The starting design was an antibody Fv modelled against the helices of the CARD domain of mouse caspase-12. A structure prediction model generated all the structures and binding outcomes described here; none was measured.

Target: MAARRTHERDPIYKIKGLAKDMLDGVFDDLVEKNVLNGDELLKIGESASFILNKAENLVENFLEKTDMAGKIFAGHIANSQEQLSLQFSNDE

Starting design: VH: QVQLVQSGAEVKKPGASVKVSCKASGYNFTSSDIHWVRQAPGQGLEWMGRIEVYNGNTKYAPRLQDRVTMTRDTSTSTVYMELSSLRSEDTAVYYCARDTLFQGILYWGQGTTVTVSS VL: DVVMTQSPLSLPVTLGQPASISCKSSQSLVKSSGHSQLHWFQQRPGQSPRRLIYKAKFRASGVPDRFSGSGSGTDFTLKISRVEAEDVGVYYCMQSLQDPPTFGQGTRLEIK

The predicted pose of the binder on its target:
Amino acid sequence: MAARRTHERDPIYKIKGLAKDMLDGVFDDLVEKNVLNGDELLKIGESASFILNKAENLVENFLEKTDMAGKIFAGHIANSQEQLSLQFSNDE
Amino acid sequence: QVQLVQSGAEVKKPGASVKVSCKASGYNFTSSDIHWVRQAPGQGLEWMGRIEVYNGNTKYAPRLQDRVTMTRDTSTSTVYMELSSLRSEDTAVYYCARDTLFQGILYWGQGTTVTVSS
Amino acid sequence: DVVMTQSPLSLPVTLGQPASISCKSSQSLVKSSGHSQLHWFQQRPGQSPRRLIYKAKFRASGVPDRFSGSGSGTDFTLKISRVEAEDVGVYYCMQSLQDPPTFGQGTRLEIK
Repeated sequence: MAARRTHERDPIYKIKGLAKDMLDGVFDDLVEKNVLNGDELLKIGESASFILNKAENLVENFLEKTDMAGKIFAGHIANSQEQLSLQFSNDE
Repeated sequence: QVQLVQSGAEVKKPGASVKVSCKASGYNFTSSDIHWVRQAPGQGLEWMGRIEVYNGNTKYAPRLQDRVTMTRDTSTSTVYMELSSLRSEDTAVYYCARDTLFQGILYWGQGTTVTVSS
Repeated sequence: DVVMTQSPLSLPVTLGQPASISCKSSQSLVKSSGHSQLHWFQQRPGQSPRRLIYKAKFRASGVPDRFSGSGSGTDFTLKISRVEAEDVGVYYCMQSLQDPPTFGQGTRLEIK
């Protein structure tokens, strides 16, 4: 196989993980409150996997174009995490 | 009906290889990752690795990394696990299992017995 | 690797009585969402495992409500409120927070 630039691919692996983490808590709470049942969550998970896989593939195609693409994606991920943190810490 | 149907039992000699298949049905094949888990006679469960069915990327247990290969064929909705340089301690039932995004491992194949003996 | 320790390893129970199985992890299994990545599986004699509980407390579809899970962080419990003959088998906890996923040793539930 051709050599891979694994550290430039860190943002791709983070995107899938961040999206899953954000939705995990919400859906777990909705199931706990009986807003969703397990069968509904299973179907939601299939749809979510399709979207996340398409998004991951799109990002991967851009990262293969240049090393700068990886830095741009990493920067936006970090900014998104910081904005969420500031939003929650401002609530008293 | 979600099903994971595995290939039949295998008897192998030490040093040989085995390739076990797992055919998925009843769901969107590329929407879920597939894990392989084995169970030696009278023993517990040991995780061997997983394959991301959408893209073919794999992660293997460090103890098996030099000997295990996982692949998939989206046209037949089938994943494969190949274990090389077999030893007697590789005698086990081998399971494939479907990982779901928000509920984790949910569905298991029926298991494939692999016996490694002289 | 995260070590998963189950107790007891053998659990004889009288039909109709409750059963309780403990699982402890060597590290916290709590994700940023606040839910623990701890799952319970049942393996009946001669069968493949089946999922009972995911994320410590959520019952999988088709699992009877006599099964419940509790706990967070490092200490988890699977309870069966009234044991039935079909509940005989080995119960495994598994963590999915860190690679590699790891299983407890299993608890063999038997009818006295």

Residues are numbered sequentially along each chain, and the antibody's are always marked heavy or light. CDR-H3 sat at the centre, with heavy F102 against target L23, D24, F27, L41, G45 and A48, and its neighbours covering target L42. CDR-H1 and CDR-H2 lay along the stretch from target E46 to E56. The light chain faced an acidic surface that included target D21, D24, D28, D29 and E32. Each mutant was built on the running best, initially this design, and compared with it.

Heavy N28T was predicted to be neutral and was not kept. The asparagine had only grazed target E46, whereas threonine hydrogen-bonded to it. Hydrogen bonds from heavy Q103 and light H35 disappeared, which may have offset the gain.

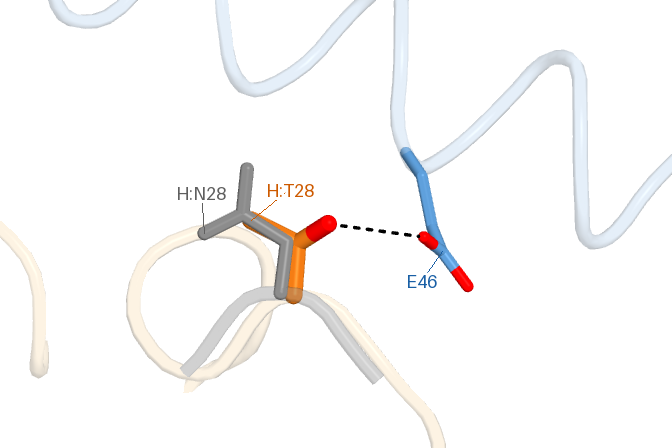
Heavy N28T beside target E46, with the old side chain in gray, the new one in orange and the target in blue. Only one of the repeated predictions is pictured each time, with dashes for its possible hydrogen bonds; the discussion ignores those that don't recur across predictions.

Heavy Y54H + light H35R was also expected to make little difference. In CDR-H2, tyrosine had rested on target N53, and histidine hydrogen-bonded to target N53 and E56. In CDR-L1, arginine replaced a hydrogen bond to target D29 with salt bridges to target D28, D29 and E32. The contacts did not explain why this brought no advantage.

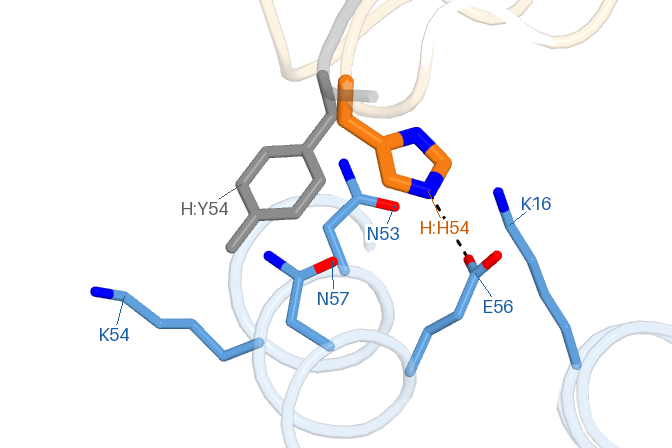
Heavy Y54H with target N53, E56 and N57.

Heavy L101D + light K55H was favored by the calculation and became the running best. The CDR-H3 leucine had lain against target K20, G45 and A48; aspartate paired with the charge of target K20 and hydrogen-bonded to target S49, a plausible match for these polar neighbours. In CDR-L2, histidine gave up the lysine's salt bridges to target D24 and D28 for a hydrogen bond to the latter. Either mutation could have supplied the benefit.

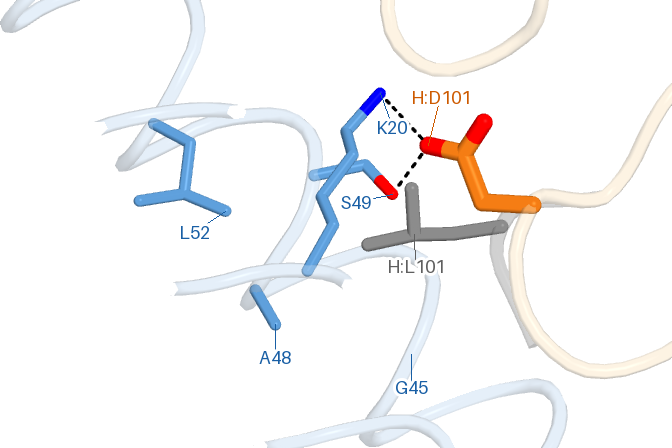
Heavy L101D among target K20, G45, A48 and S49.

Heavy S31K + heavy Q103Y was predicted to be highly deleterious. The serine had hydrogen-bonded to target E46, and the glutamine to the backbone of target L42. The mutant could not be placed reliably on the target, so its contacts were unknown and neither mutation could be singled out.

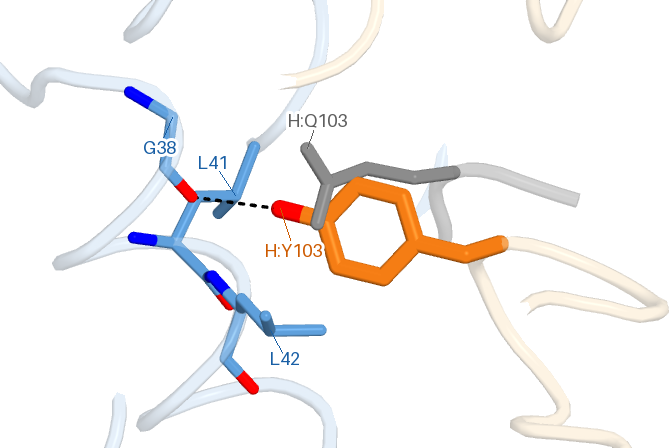
Heavy Q103Y with target G38, L41 and L42.

Light H35R alone was expected to hurt slightly. Histidine had barely reached target G25 and D28, while arginine bonded to the backbone of target G25 and formed salt bridges with target D28 and D29. Across the interface, heavy S31 and heavy Y54 lost packing against target E46 and F50 respectively, perhaps outweighing the new charge pairs.

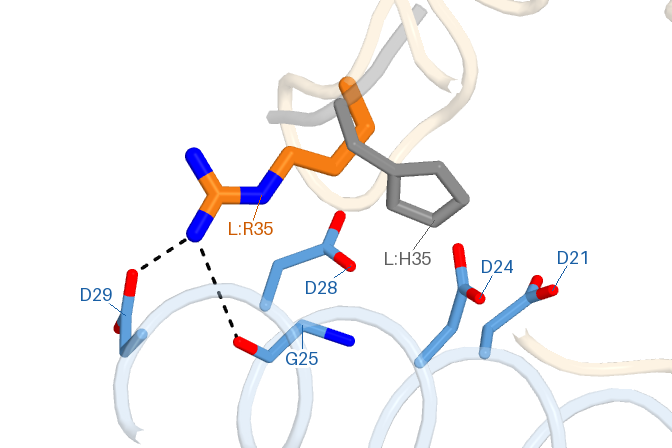
Light H35R facing target G25, D28 and D29.

The reversion light H55K was predicted to be probably harmful, and histidine stayed. Lysine traded the hydrogen bond to target D28 for its former salt bridges to target D24 and D28, and the same heavy-chain packing was lost again. This tentatively suggested that light H55 had contributed to the earlier improvement.

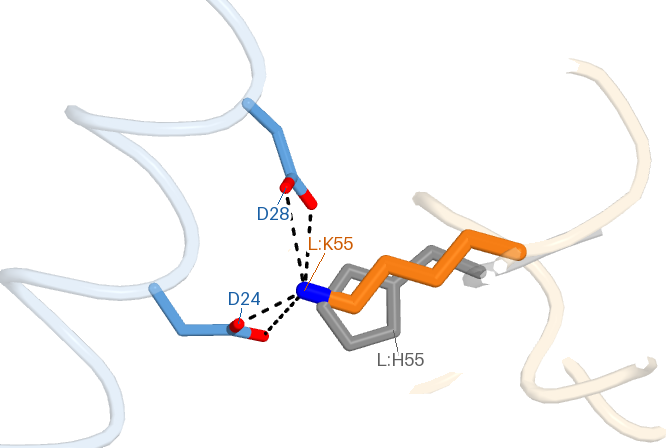
Light H55K next to target D24 and D28.

Heavy D101L + light H35R came out neutral in the calculation and was not adopted. Leucine replaced the salt bridge to target K20 with packing against target K16, K20 and A48, and its backbone bonded to target K20. Arginine again paired with target D28 and D29. In this combination at least, heavy position 101 did not seem to need a charge.

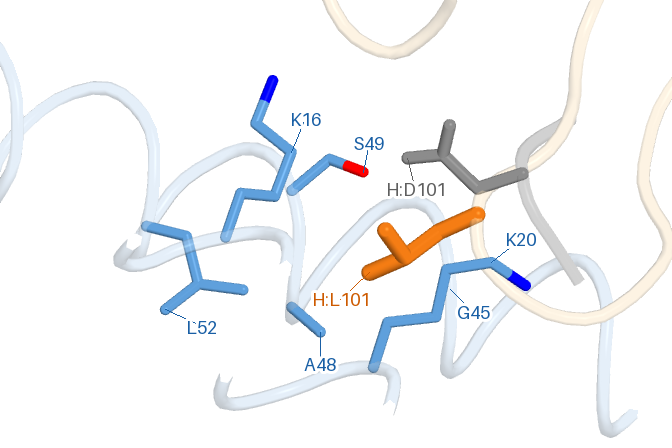
Heavy D101L with target K16, K20, A48 and S49.

Heavy N28T + heavy N57Y was predicted to be beneficial, and both mutations were carried forward. Threonine kept the backbone hydrogen bond to target E46 and added one from its side chain. Tyrosine packed against target H7, in the N-terminal loop, where asparagine had hydrogen-bonded. Nearby, heavy E52 gained bonds to target H7 and K16. The earlier neutrality of heavy N28T pointed to the tyrosine or the combination, although the background had since changed.

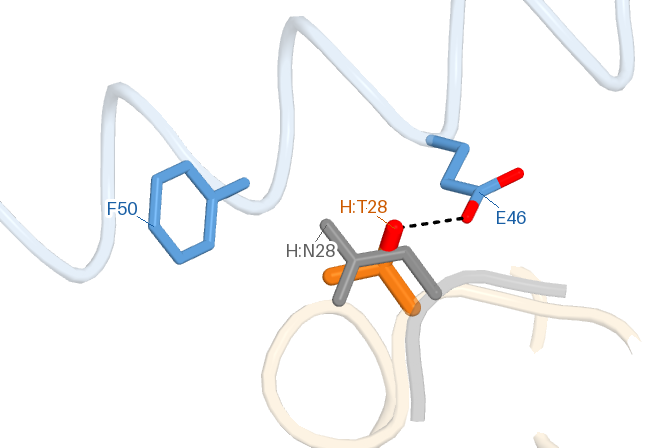
Heavy N28T alongside target E46 and F50.

Heavy T28R was expected neither to help nor to hurt, so threonine remained. Arginine lost the side-chain hydrogen bond to target E46 and formed no salt bridge in its place, but it kept the backbone bond and lay against target E46 and F50. Backbone contact and packing may have been enough here.

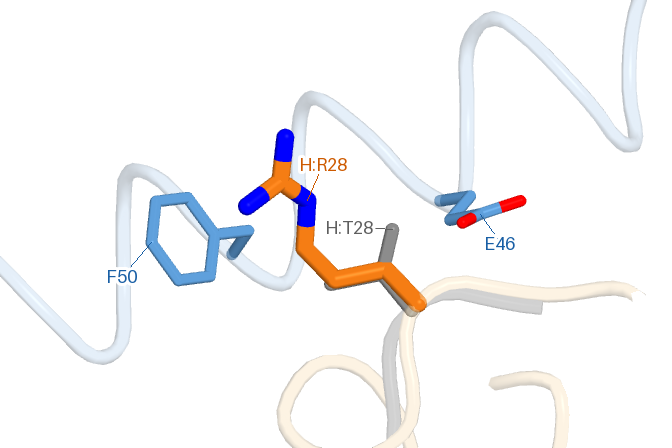
Heavy T28R near target E46 and F50.

Light S61E was predicted to be harmless, with no gain to carry forward. The CDR-L2 serine had hydrogen-bonded to target D39. Glutamate bonded to the backbone of target G38 instead and rested against target D39, where added contact may have balanced the repulsion between the acids.

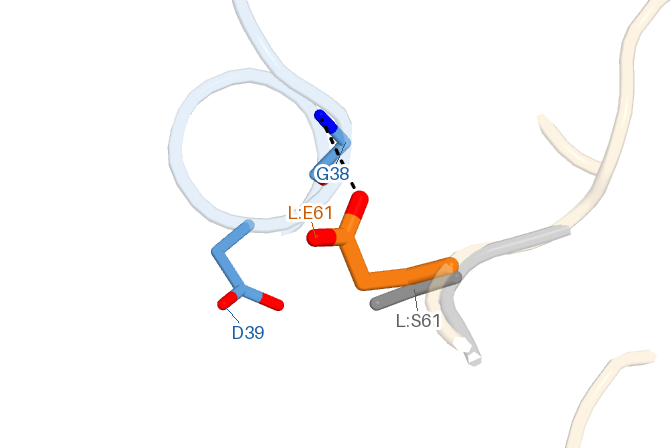
Light S61E beside target G38 and D39.

Light H35R + light S61N was neither favored nor disfavored by the calculation. Arginine exchanged a hydrogen bond to target D29 for salt bridges to target D28 and D29, and asparagine kept the bond to target D39 while reaching the backbone of target G38. Heavy Q103 and heavy L106 lost contacts with target L42, so light-chain gains again coincided with heavy-chain losses.

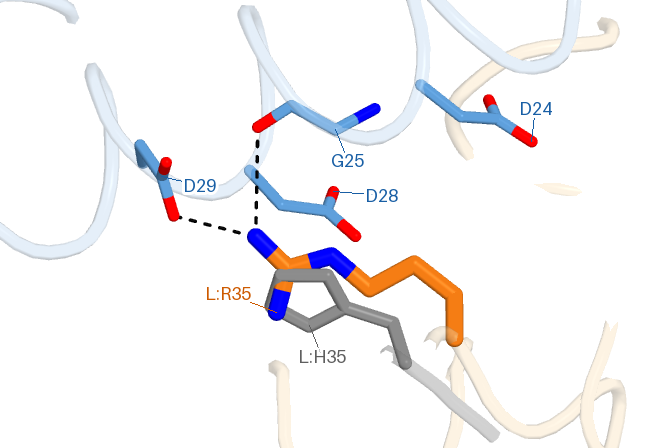
Light H35R with target D24, G25, D28 and D29.

Heavy D101H + heavy F102Y was expected to hurt severely. Histidine kept the hydrogen bond to target S49 but lost the salt bridge to target K20. Tyrosine left the phenylalanine's contacts with target L23, G45 and A48 and hydrogen-bonded to target D28. The antibody shifted, and heavy T28 came away from target E46. The added hydroxyl may have suited the largely nonpolar site poorly, though its effect could not be separated from the histidine's.

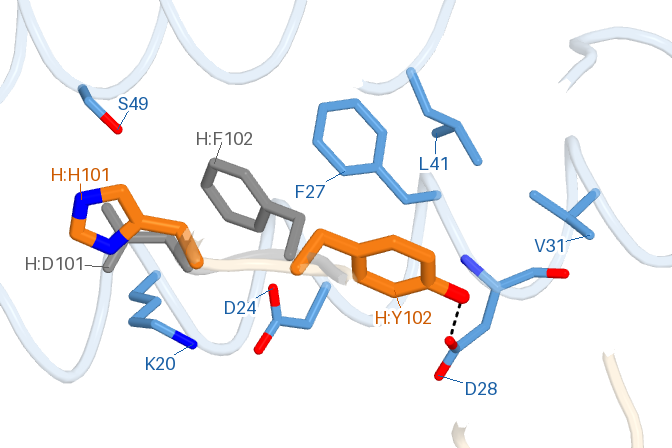
Heavy D101H + heavy F102Y among target K20, D24, F27, D28 and S49.

Heavy Q103Y + light F58I was predicted to be deleterious. Tyrosine lay against target G38, L41 and L42 without the glutamine's hydrogen bonds to the target backbone. The smaller isoleucine touched only target D28, where phenylalanine had also covered target V31 and E32. Heavy T28 lost its hold on target E46 too. Both mutants containing heavy Q103Y had fared poorly, which cast suspicion on it without isolating it.

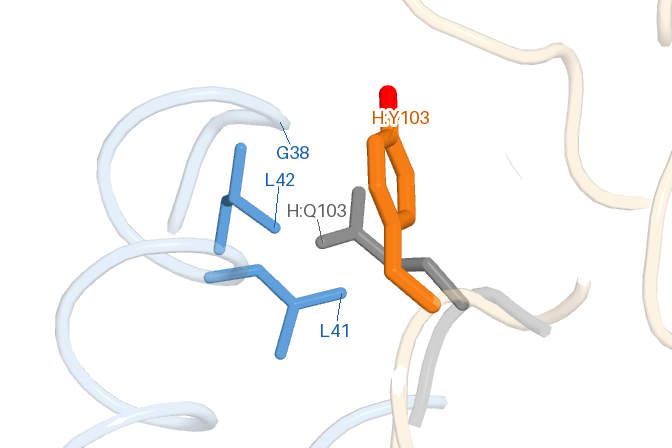
Heavy Q103Y next to target G38, L41 and L42.

The double reversion heavy Y57N + light H55K was disfavored by the calculation. Asparagine replaced ring packing on target H7 with a hydrogen bond, and lysine regained its salt bridges to target D24 and D28. CDR-H1 lost contacts with target E46 and F50. Either reversion might have loosened the heavy chain's fit.

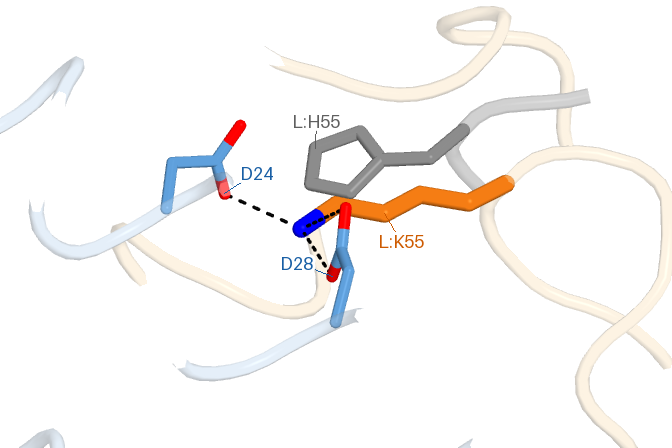
Light H55K facing target D24 and D28.

Heavy Y54H, this time alone, was predicted to be helpful and joined the running best. Tyrosine had spread over target F50, N53, K54 and N57. Histidine stayed against target N53, hydrogen-bonded to target E56 and used its backbone to bond to target N57. A compact polar ring seemed to suit this polar stretch of helix. Its earlier neutral showing could have reflected the accompanying light H35R or the different background.

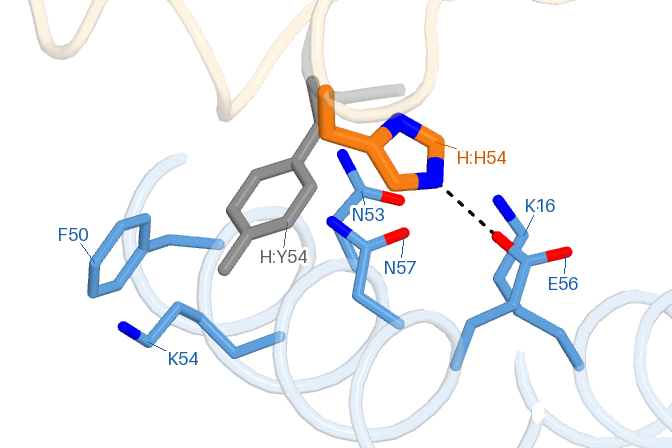
Heavy Y54H among target F50, N53, K54, E56 and N57.

Heavy H54Q + heavy Y57G was predicted to be very harmful. Glutamine touched target N53 and K54 but lacked the hydrogen bonds to target E56 and N57. Glycine removed the ring that had rested on target T6 and H7, and only brushed target R4. CDR-H2 thus gave up contacts on both helix and loop, a likely cause that new contacts with target R4 did not make up for.

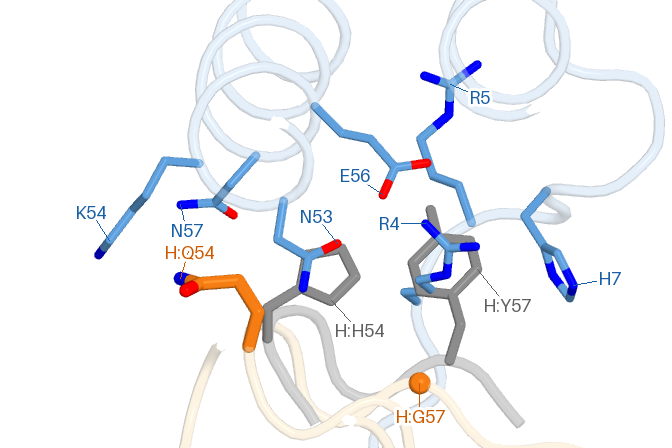
Heavy H54Q + heavy Y57G with target R4, H7, N53, K54, E56 and N57.

Light H55K + light K57S was expected to have no clear effect and was not retained. The incoming lysine again replaced a hydrogen bond with salt bridges to target D24 and D28, while serine lost the bridge to target E32 and made no lasting contact. That bridge appeared dispensable in this pairing, and any preference for light H55 seemed to depend on its surroundings.

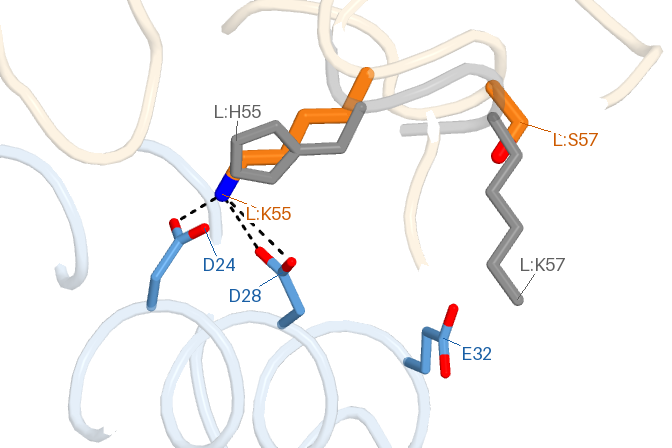
Light H55K + light K57S beside target D24, D28 and E32.

Heavy T58L + light H35A was predicted to be neutral, leaving the running best unchanged. Leucine packed against target R4, which threonine had only skimmed, and alanine gave up most of the histidine's contact with target D28. Either both positions mattered little or the effects cancelled.

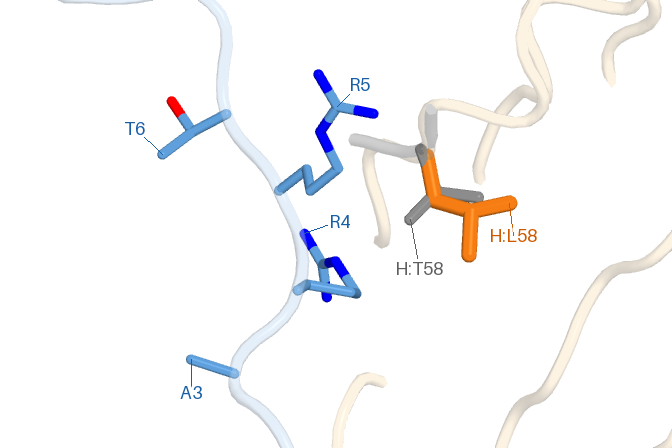
Heavy T58L near target A3, R4, R5 and T6.

The best design overall was the one completed by the single mutation heavy Y54H. It carried heavy N28T + heavy Y54H + heavy N57Y + heavy L101D + light K55H and was strongly favored over the start by the calculation, although its interface was predicted with only moderate confidence.

Final design: VH: QVQLVQSGAEVKKPGASVKVSCKASGYTFTSSDIHWVRQAPGQGLEWMGRIEVHNGYTKYAPRLQDRVTMTRDTSTSTVYMELSSLRSEDTAVYYCARDTDFQGILYWGQGTTVTVSS VL: DVVMTQSPLSLPVTLGQPASISCKSSQSLVKSSGHSQLHWFQQRPGQSPRRLIYHAKFRASGVPDRFSGSGSGTDFTLKISRVEAEDVGVYYCMQSLQDPPTFGQGTRLEIK

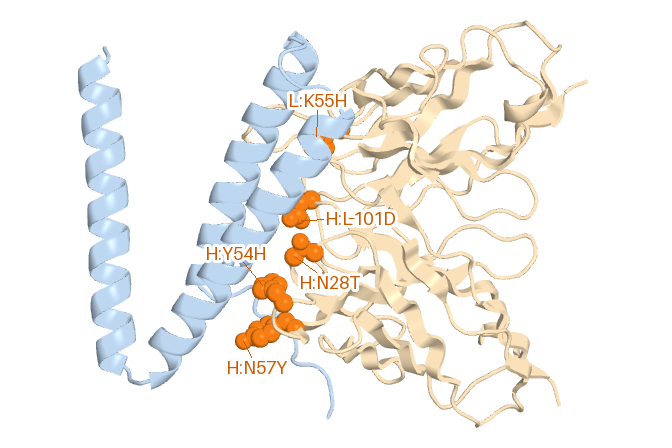
The whole final complex, with the target in pale blue, the antibody in pale orange and the side chains that differ from the start as orange spheres.

Against this target, the predictions favored a nonpolar centre with polar contacts around it. Heavy F102 filled the site at target L23, F27, G45 and A48, while heavy T100, Q103 and L106 covered target L42. Beside them, heavy D101 paired with target K20 and S49, though leucine was tolerated in one combination. CDR-H2 did best with a small hydrogen-bonding ring at heavy 54, facing target E56, and an aromatic ring at heavy 57, against target T6 and H7. Heavy 28 held target E46 with either threonine or arginine. On the acidic surface, the preferred design used light K31 for target D21 and D24, light H55 for target D28, and the broad ring of light F58 over target V31 and E32.

The predictions disfavored paired mutations that disturbed heavy 101 and 102, put tyrosine at heavy 103, or removed both CDR-H2 rings. They also gave no reward for more positive charge against the acidic surface: arginine at light 35 and lysine at light 55 formed salt bridges readily, yet no mutant that introduced either was expected to improve binding.